# Mutations at a nanobody interface with CsoR

A phenylalanine projects from a leucine-rich helical surface, bordered by lysines, on the bacterial copper-sensing transcriptional repressor CsoR. This surface is the target of a 122-residue nanobody. All structures and outcomes here are computed predictions, and real binding may differ.

Target sequence: MKEPFKQKSLGQFKKAVGMLNKVIKMVDEDLYCMDILQQSLAVNGIIKSANKTILEHHLNSCFKKGMQTNSLKVQQQLIDEVLRIVNKN

Starting nanobody: QVQLQESGGGSVQPGGSLTLSCAASGYTSDINLVGWFRQAPGKENEGVAAIFPSSGFATYADSVKGRFTISRDNAKDTVYLRMNSLKPEDTAIYYCASVTVSLDVKTAGIYWGQGTQVTVSS

Predicted structure:
């Protein structure tokens, strides 16, 4: 994965790990469940942002490699690959 | 659903400048990459420059670095390609293209403009 996407995505995932460790501690300490849930949903938001960063990296790579040709087959392969990933969410 | 309208092509002498515009409608995506491609007579289509309008992050082909600048005006939903120090080798039909992805609706598409001619000759 190339910069700036690598550094950005690593930072997003490292933040998510730190926040998730906090959630684990909140559960272990029996904190208020709605506070735990709010923090857990914030982790989910960071992961979604990291996924967007990774997909942007992929699209930028396709611009440099695959989109140099006006091949309908190459364009369709890009769209199919993206849709396969998007549909797993 | 995304429609792209190119403008700004024309003829100039070597060393001249032109600015191409790509006005877009129908942007409703989580991820959008807008790029310029060009096709010279008898050659393959090649990527020139691309920008993520949301962040302003831009990339360039090696052949145009330092001469071309891609930018955006999000208020007008428009991407620009400022071309300086034009060479005869830059003569081509320039196409605007957009790749869009919506994570919520789970859709993706590639959209192309009609092309605009740029001619660099003495």
């Amino acid at each position: 994965m190339k910069e700036p996407f690598k550094q950005k995505s690593l930072g997003q995932f490292k933040k998510a790990v730190g926040m998730l460790n906090k959630v684990i501690k909140m559960v272990d300490e029996d904190l208020y469940c709605m506070d735990i849930l709010q923090q857990s949903l914030a982790v989910n938001g960071i992961i979604k942002s990291a996924n967007k960063t990774i997909l942007e990296h992929h699209l930028n790579s396709c611009f440099k490699k695959g989109m140099q040709t006006n091949s309908l087959k190459v364009q369709q392969q890009l769209i199919d690959e993206v849709l396969r990933i998007v549909n797993k969410n | 659903q995304v429609q792209l309208q190119e403008s700004g092509g024309g003829s100039v002498q070597p060393g001249g400048s032109l600015t191409l515009s790509c006005a877009a409608s129908g942007y409703t995506s989580d991820i959008n990459l807008v790029g310029w491609f060009r096709q010279a007579p008898g050659k393959e289509n090649e990527g020139v420059a691309a920008i993520f309008p949301s962040s302003g992050f831009a990339t360039y082909a090696d052949s145009v670095k330092g001469r071309f600048t891609i930018s955006r005006d999000n208020a007008k939903d428009t991407v620009y390609l400022r071309m300086n120090s034009l060479k005869p080798e830059d003569t081509a039909i320039y196409y605007c293209a957009s790749v869009t992805v919506s994570l919520d609706v789970k859709t993706a598409g590639i959209y192309w403009g009609q092309g605009t001619q740029v001619t660099v000759s003495s």

Numbering is sequential along each chain, not by an antibody scheme. Initially, binder Leu33, Phe37 and Ala50 surround that phenylalanine, target Phe63, while CDR3 lies against target Ile79, Val82, Leu83 and Val86. Each candidate mutates the baseline, the best binder so far, and replaces it only by improving on it.

## Candidate 1

With Asp30Pro, Phe52Gly and Val101Leu, predicted binding gets worse. Proline restricts a CDR1 backbone that hydrogen-bonds to target Lys52, glycine removes a CDR2 ring touching target Phe5, Glu56 and Asn60, and leucine enlarges the CDR3 side chain at target Val82. Any could be responsible, as the new arrangement is uncertain.

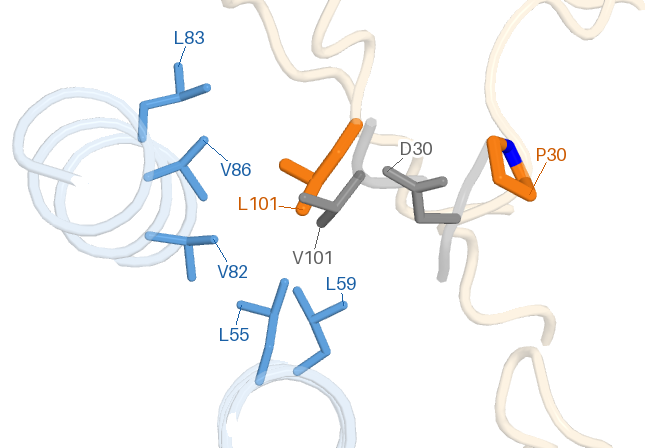
Val101Leu and Asp30Pro near target Leu55, Leu59 and Val82, with old side chains gray, new ones orange and target residues blue. In every panel, a dashed line is a polar contact in that particular model; the description keeps to bonds found in a majority of the models.

## Candidate 2

If the binder carries Phe52Lys, Leu103Tyr and Ala108Met, it is expected to bind less strongly. No reliable pose emerges. Lysine replaces the CDR2 ring with a flexible charge, while the larger CDR3 residues may crowd target Leu55 and Val86 (position 103) or Ile79 and Leu83 (position 108).

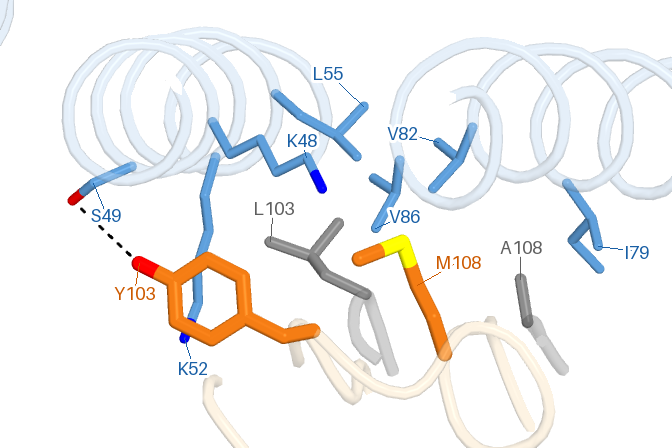
Ala108Met and Leu103Tyr with target Leu55, Ile79 and Val86.

## Candidate 3

For Ile31Phe with Ile110Gln, expected binding is weaker than the baseline's. Binder Ile31 rests against target Lys52, Leu55 and Glu56, and binder Ile110 against target Met67, Gln75 and Ile79. The new contacts are unresolved, but a bulky ring or a polar amide may fit these aliphatic positions poorly.

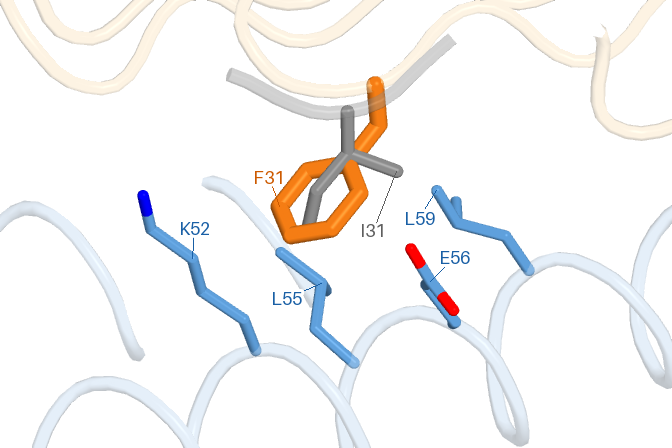
Ile31Phe with target Lys52, Leu55 and Glu56.

## Candidate 4

Gly109Ala leaves predicted binding about as it was. Both residues only graze target Ile79 from CDR3, so the added methyl apparently finds little to bury. Neighbouring binder Ala108 loses its Ile79 contact, and glycine stays.

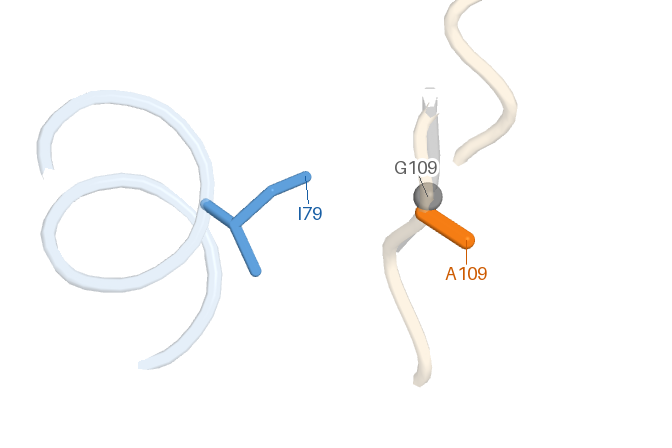
Gly109Ala beside target Ile79.

## Candidate 5

Introducing Gly109Leu is expected to leave binding roughly intact. Leucine makes no lasting target contact, suggesting that position 109 is peripheral. Hydrogen bonds from binder Asp30 and Trp112 to target Lys52 and Gln75 disappear without evident cost, as does binder Phe37's contact with target Met67. The baseline stands.

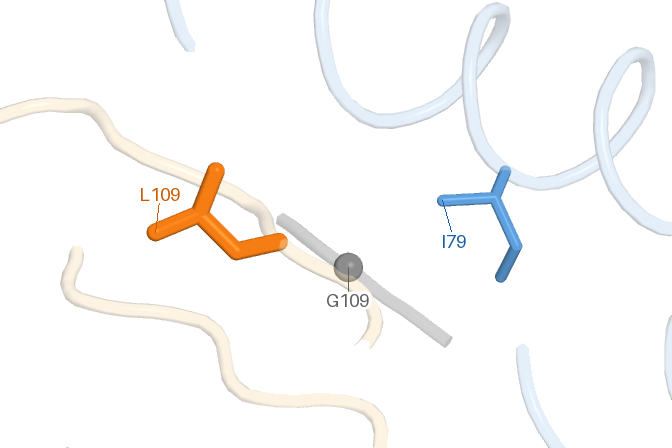
Gly109Leu beside target Ile79.

## Candidate 6

With Leu33Gln, predicted binding gets better. This CDR1 residue keeps touching target Leu59 but leaves Phe63, and binder Phe52 now also reaches Leu59. The three contacts lost elsewhere in candidate 5 disappear here too. Glutamine may suit a partly polar setting, although the contacts do not clearly explain the gain. The mutation is carried forward.

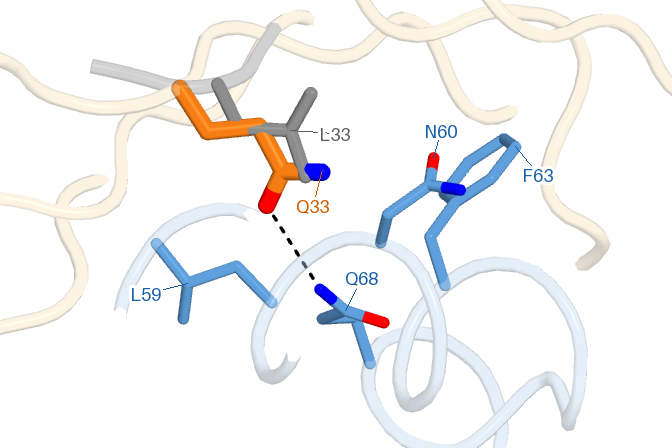
Leu33Gln with target Leu59, Asn60, Phe63 and Gln68.

## Candidate 7

If the binder takes Phe52Ile, Ser54Arg and Ile110Pro, it is predicted to bind far less strongly. Its placement is uncertain. Isoleucine probably covers less of target Phe5, Glu56, Leu59 and Asn60 than the ring does, arginine replaces a serine hydrogen-bonded to target Glu56, and proline may distort CDR3 near target Ile79.

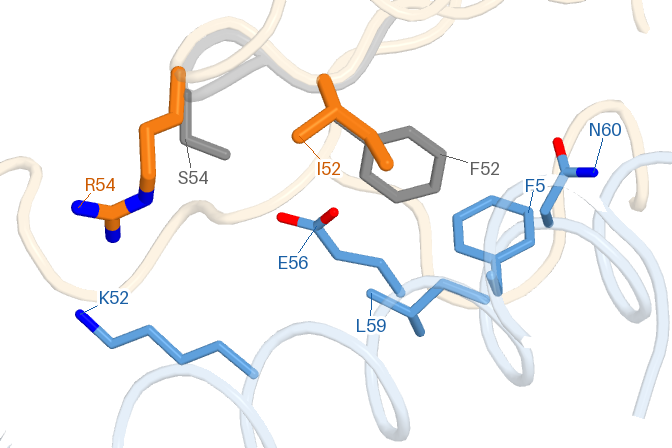
Phe52Ile and Ser54Arg, overlaid on the baseline pose, with target Phe5, Glu56 and Leu59.

## Candidate 8

For Ser55Ala, Gly109Ser and Ile110Ala together, expected binding falls below the baseline's. Binder Ser55 has no persistent target contact, and position 109 tolerates two earlier substitutions. Lost packing between binder Ile110 and target Gln75 and Ile79 is therefore a plausible cause, though no dependable structure confirms it.

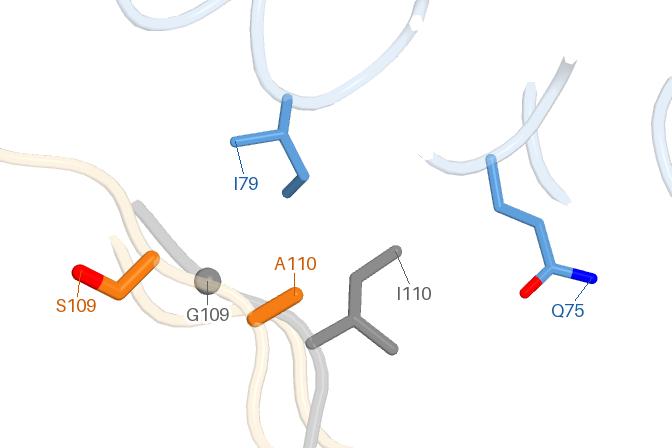
Ile110Ala and Gly109Ser with target Gln75 and Ile79.

## Candidate 9

Ser55Lys, Leu103Asn and Thr107Ile together sharply reduce predicted binding. They add charge at a noncontacting CDR2 position, make the residue against target Asn51 polar, and enlarge one that skims target Leu83. Losing leucine's hydrophobic surface may matter, but the modelled complex is too uncertain to tell.

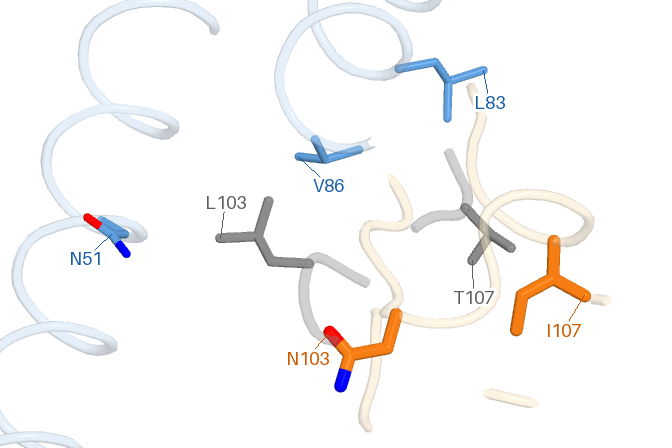
Leu103Asn and Thr107Ile, overlaid on the baseline pose, with target Asn51, Leu83 and Val86.

## Candidate 10

Introducing Pro53Leu and Val99Ile greatly raises predicted binding. In CDR3, Val99 touches only target Leu59, whereas isoleucine, one carbon larger, also reaches Gln68 and Leu78, plausibly filling a gap. Position 53 makes no steady contact either way, but replacing proline could relax CDR2, so neither mutation earns sole credit.

Elsewhere, binder Asp30 gains a salt bridge to target Lys52, binder Ile31 meets target Glu56, and binder Gln33 hydrogen-bonds to the target's Leu59 backbone. Binder Phe52 loses target Phe5. Both mutations enter the baseline.

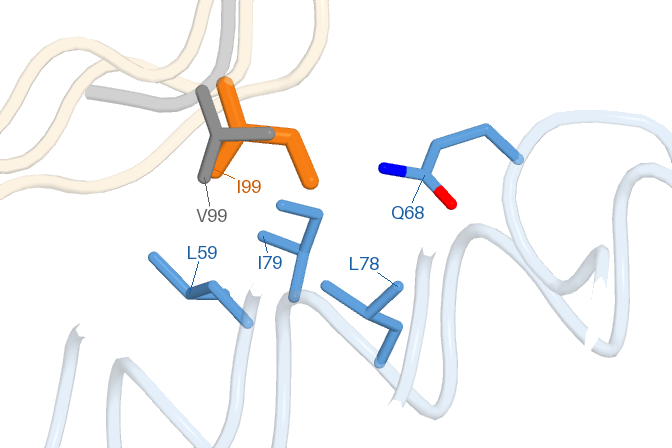
Val99Ile with target Leu59, Gln68 and Leu78.

## Candidate 11

With Thr59Arg and Ile99Asn, predicted binding gets much worse. The binder's Thr59, in CDR2, hydrogen-bonds to target Asn60 and touches Phe63 and Lys64, where arginine may be too long. Asparagine would put an amide between target Leu59 and Leu78, likely a costly burial. Neither effect is isolated, and the pose is unreliable.

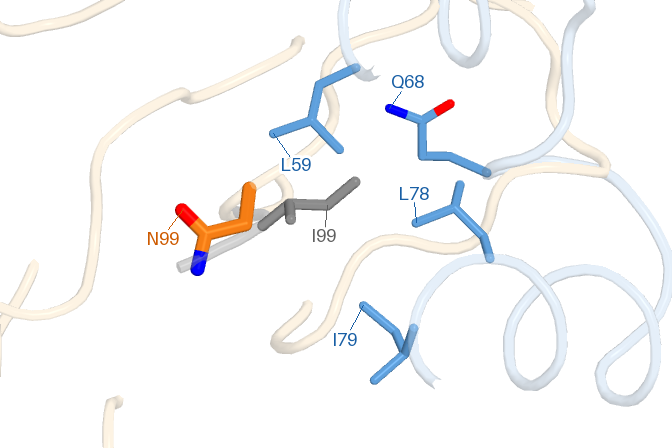
Ile99Asn, overlaid on the baseline pose, with target Leu59, Gln68 and Leu78.

## Candidate 12

If the binder carries Ile31Val, Val101Ala and Ala108Gly, it is expected to bind much less strongly. Each mutation trims a nonpolar contact: position 31 with target Lys52, Leu55 and Glu56, 101 with Val82, and 108 with Val82 and Leu83. Cumulative loss of packing is likely, though the resulting geometry is unclear.

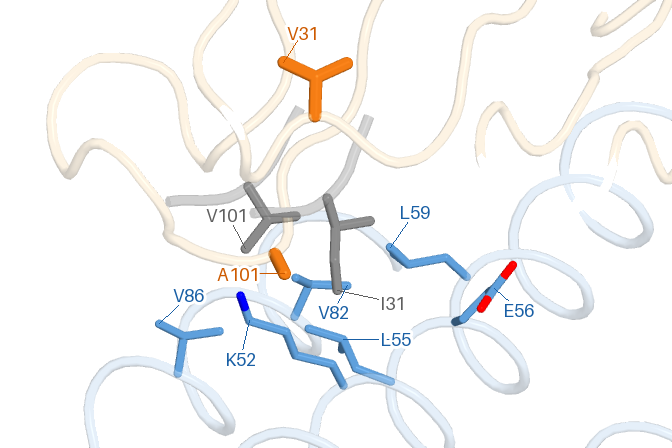
Ile31Val and Val101Ala with target Lys52, Leu55, Glu56 and Val82.

## Candidate 13

For Gln33Phe, expected binding is far weaker than the baseline's. Glutamine lies against target Leu59 and hydrogen-bonds to its backbone and to target Gln68. Phenylalanine's ring can form neither bond, and the binder is no longer placed reliably. Since leucine also trails glutamine in an earlier background, this position appears to favor hydrogen bonding over hydrophobic bulk.

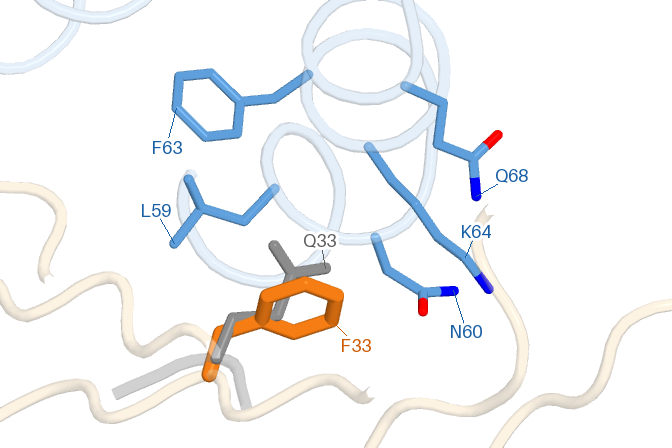
Gln33Phe with target Leu59, Phe63 and Gln68.

## Candidate 14

Leu103Ser reduces predicted binding. Leucine contacts target Lys52 and Val86, and its backbone hydrogen-bonds to target Asn89, whereas serine merely brushes Val86. Binder Asp30 also trades its Lys52 salt bridge for a backbone hydrogen bond, and binder Gln33 loses its bond to target Leu59. A sizeable nonpolar side chain here may steady the wider interface.

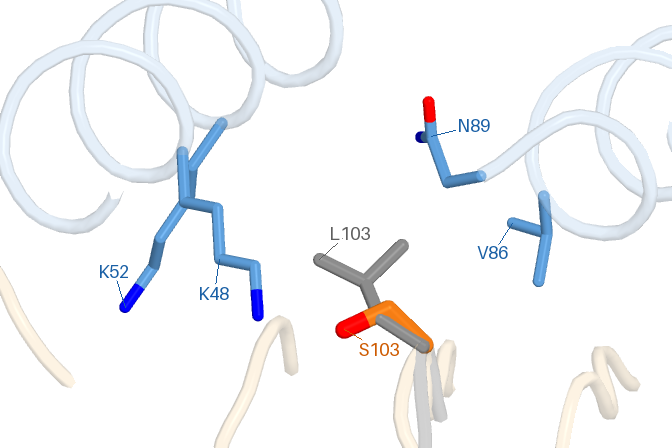
Leu103Ser with target Lys52, Val86 and Asn89.

## Candidate 15

Introducing Ser102Asp, Leu103Met and Asp104Glu raises predicted binding. Methionine keeps the target Lys52 contact and the backbone bond to Asn89, and exchanges Val86 for packing against Leu55 and Asn89. Glutamate preserves aspartate's salt bridge to target Lys48, while position 102 still only grazes Val86. Methionine's flexible reach or the extra negative charge may help. All three CDR3 mutations are carried forward.

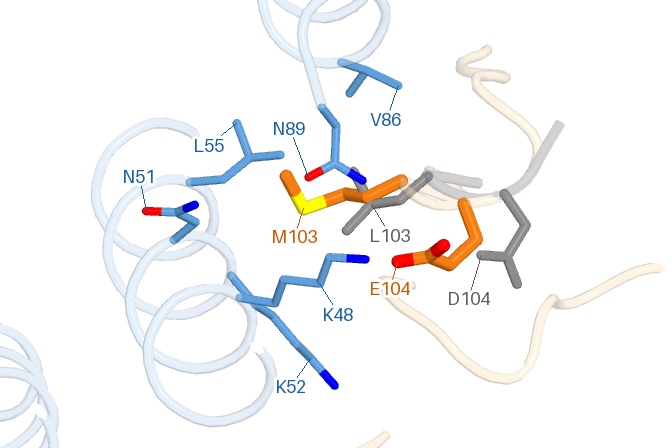
Leu103Met and Asp104Glu with target Lys48, Lys52, Leu55 and Asn89.

## Candidate 16

With Phe52Arg and Phe57Leu, predicted binding gets far worse. Arginine retains target Glu56 but loses Leu59 and Asn60, and leucine gives up the ring's contacts with target Pro4 and Phe5. Binder Gln33 leaves target Leu59 and Gln68 for Asn60. New contacts from framework Phe37 and Asn45 to target Met67 do not compensate, suggesting that one or both rings help seat CDR2.

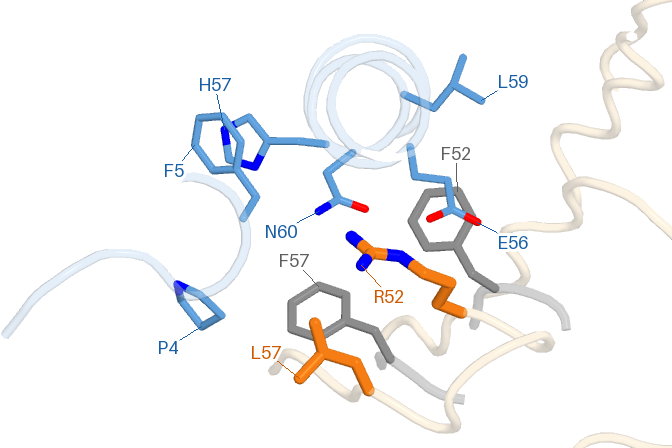
Phe52Arg and Phe57Leu with target Pro4, Phe5, Glu56 and Leu59.

## Candidate 17

If the binder takes Ile99Leu, Glu104Asp and Gly109Ala, it is predicted to bind far less strongly. In earlier designs, Asp104 pairs with target Lys48 and Ala109 is neutral. Suspicion thus falls on leucine, whose different branching may fit target Leu59, Gln68 and Leu78 poorly, but it is not tested alone and no trustworthy pose is available.

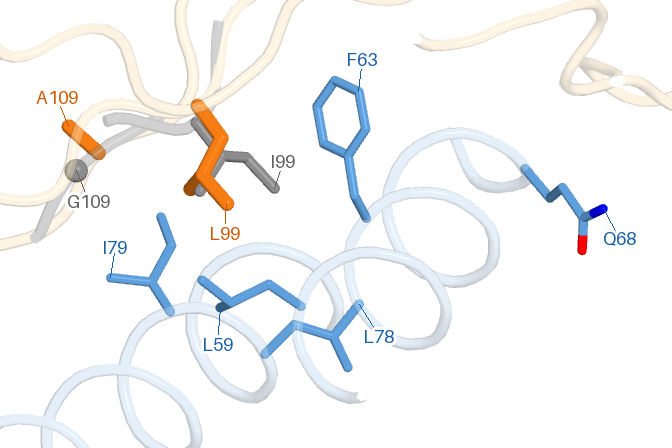
Ile99Leu and Gly109Ala with target Leu59, Gln68, Leu78 and Ile79.

## Final design and target preferences

Candidate 15 is the best design overall, with predicted binding far stronger than the starting nanobody's and a confidently modelled interface. It carries Leu33Gln, Pro53Leu, Val99Ile, Ser102Asp, Leu103Met and Asp104Glu.

Final sequence: QVQLQESGGGSVQPGGSLTLSCAASGYTSDINQVGWFRQAPGKENEGVAAIFLSSGFATYADSVKGRFTISRDNAKDTVYLRMNSLKPEDTAIYYCASITVDMEVKTAGIYWGQGTQVTVSS

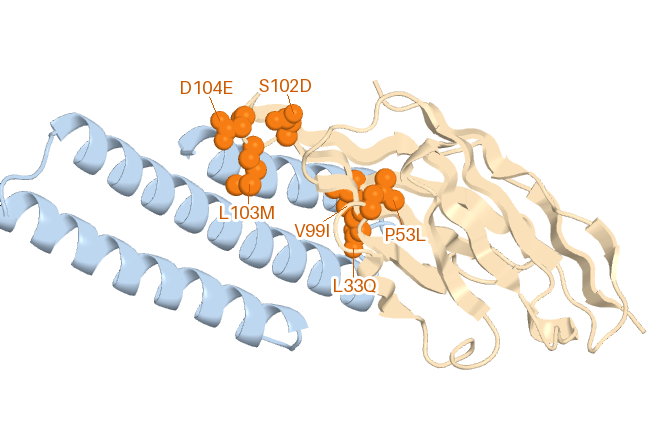
The final complex, with the target pale blue, the binder pale orange and the mutated side chains as orange spheres.

The predictions favor close packing around target Leu59, with binder Gln33 supplying hydrogen bonds, an aromatic ring at 52 and isoleucine at 99. Binder Phe37, Ala50 and Thr59 cover target Phe63, and binder Phe57 covers target Pro4 and Phe5. Nonpolar side chains at binder positions 31, 101, 103, 108 and 110 extend the interface, while acidic residues at 30 and 104 pair with target Lys52 and Lys48.

Single mutations support glutamine at 33, a long nonpolar residue over serine at 103, and little benefit from enlarging 109. The other preferences are inferred from grouped mutations or modelled contacts. The predictions disfavor phenylalanine at 33, removing the CDR2 rings, and shrinking the aliphatic contacts just listed or making them polar. Added bulk is no general remedy either, since it appears useful only where the target has room for it.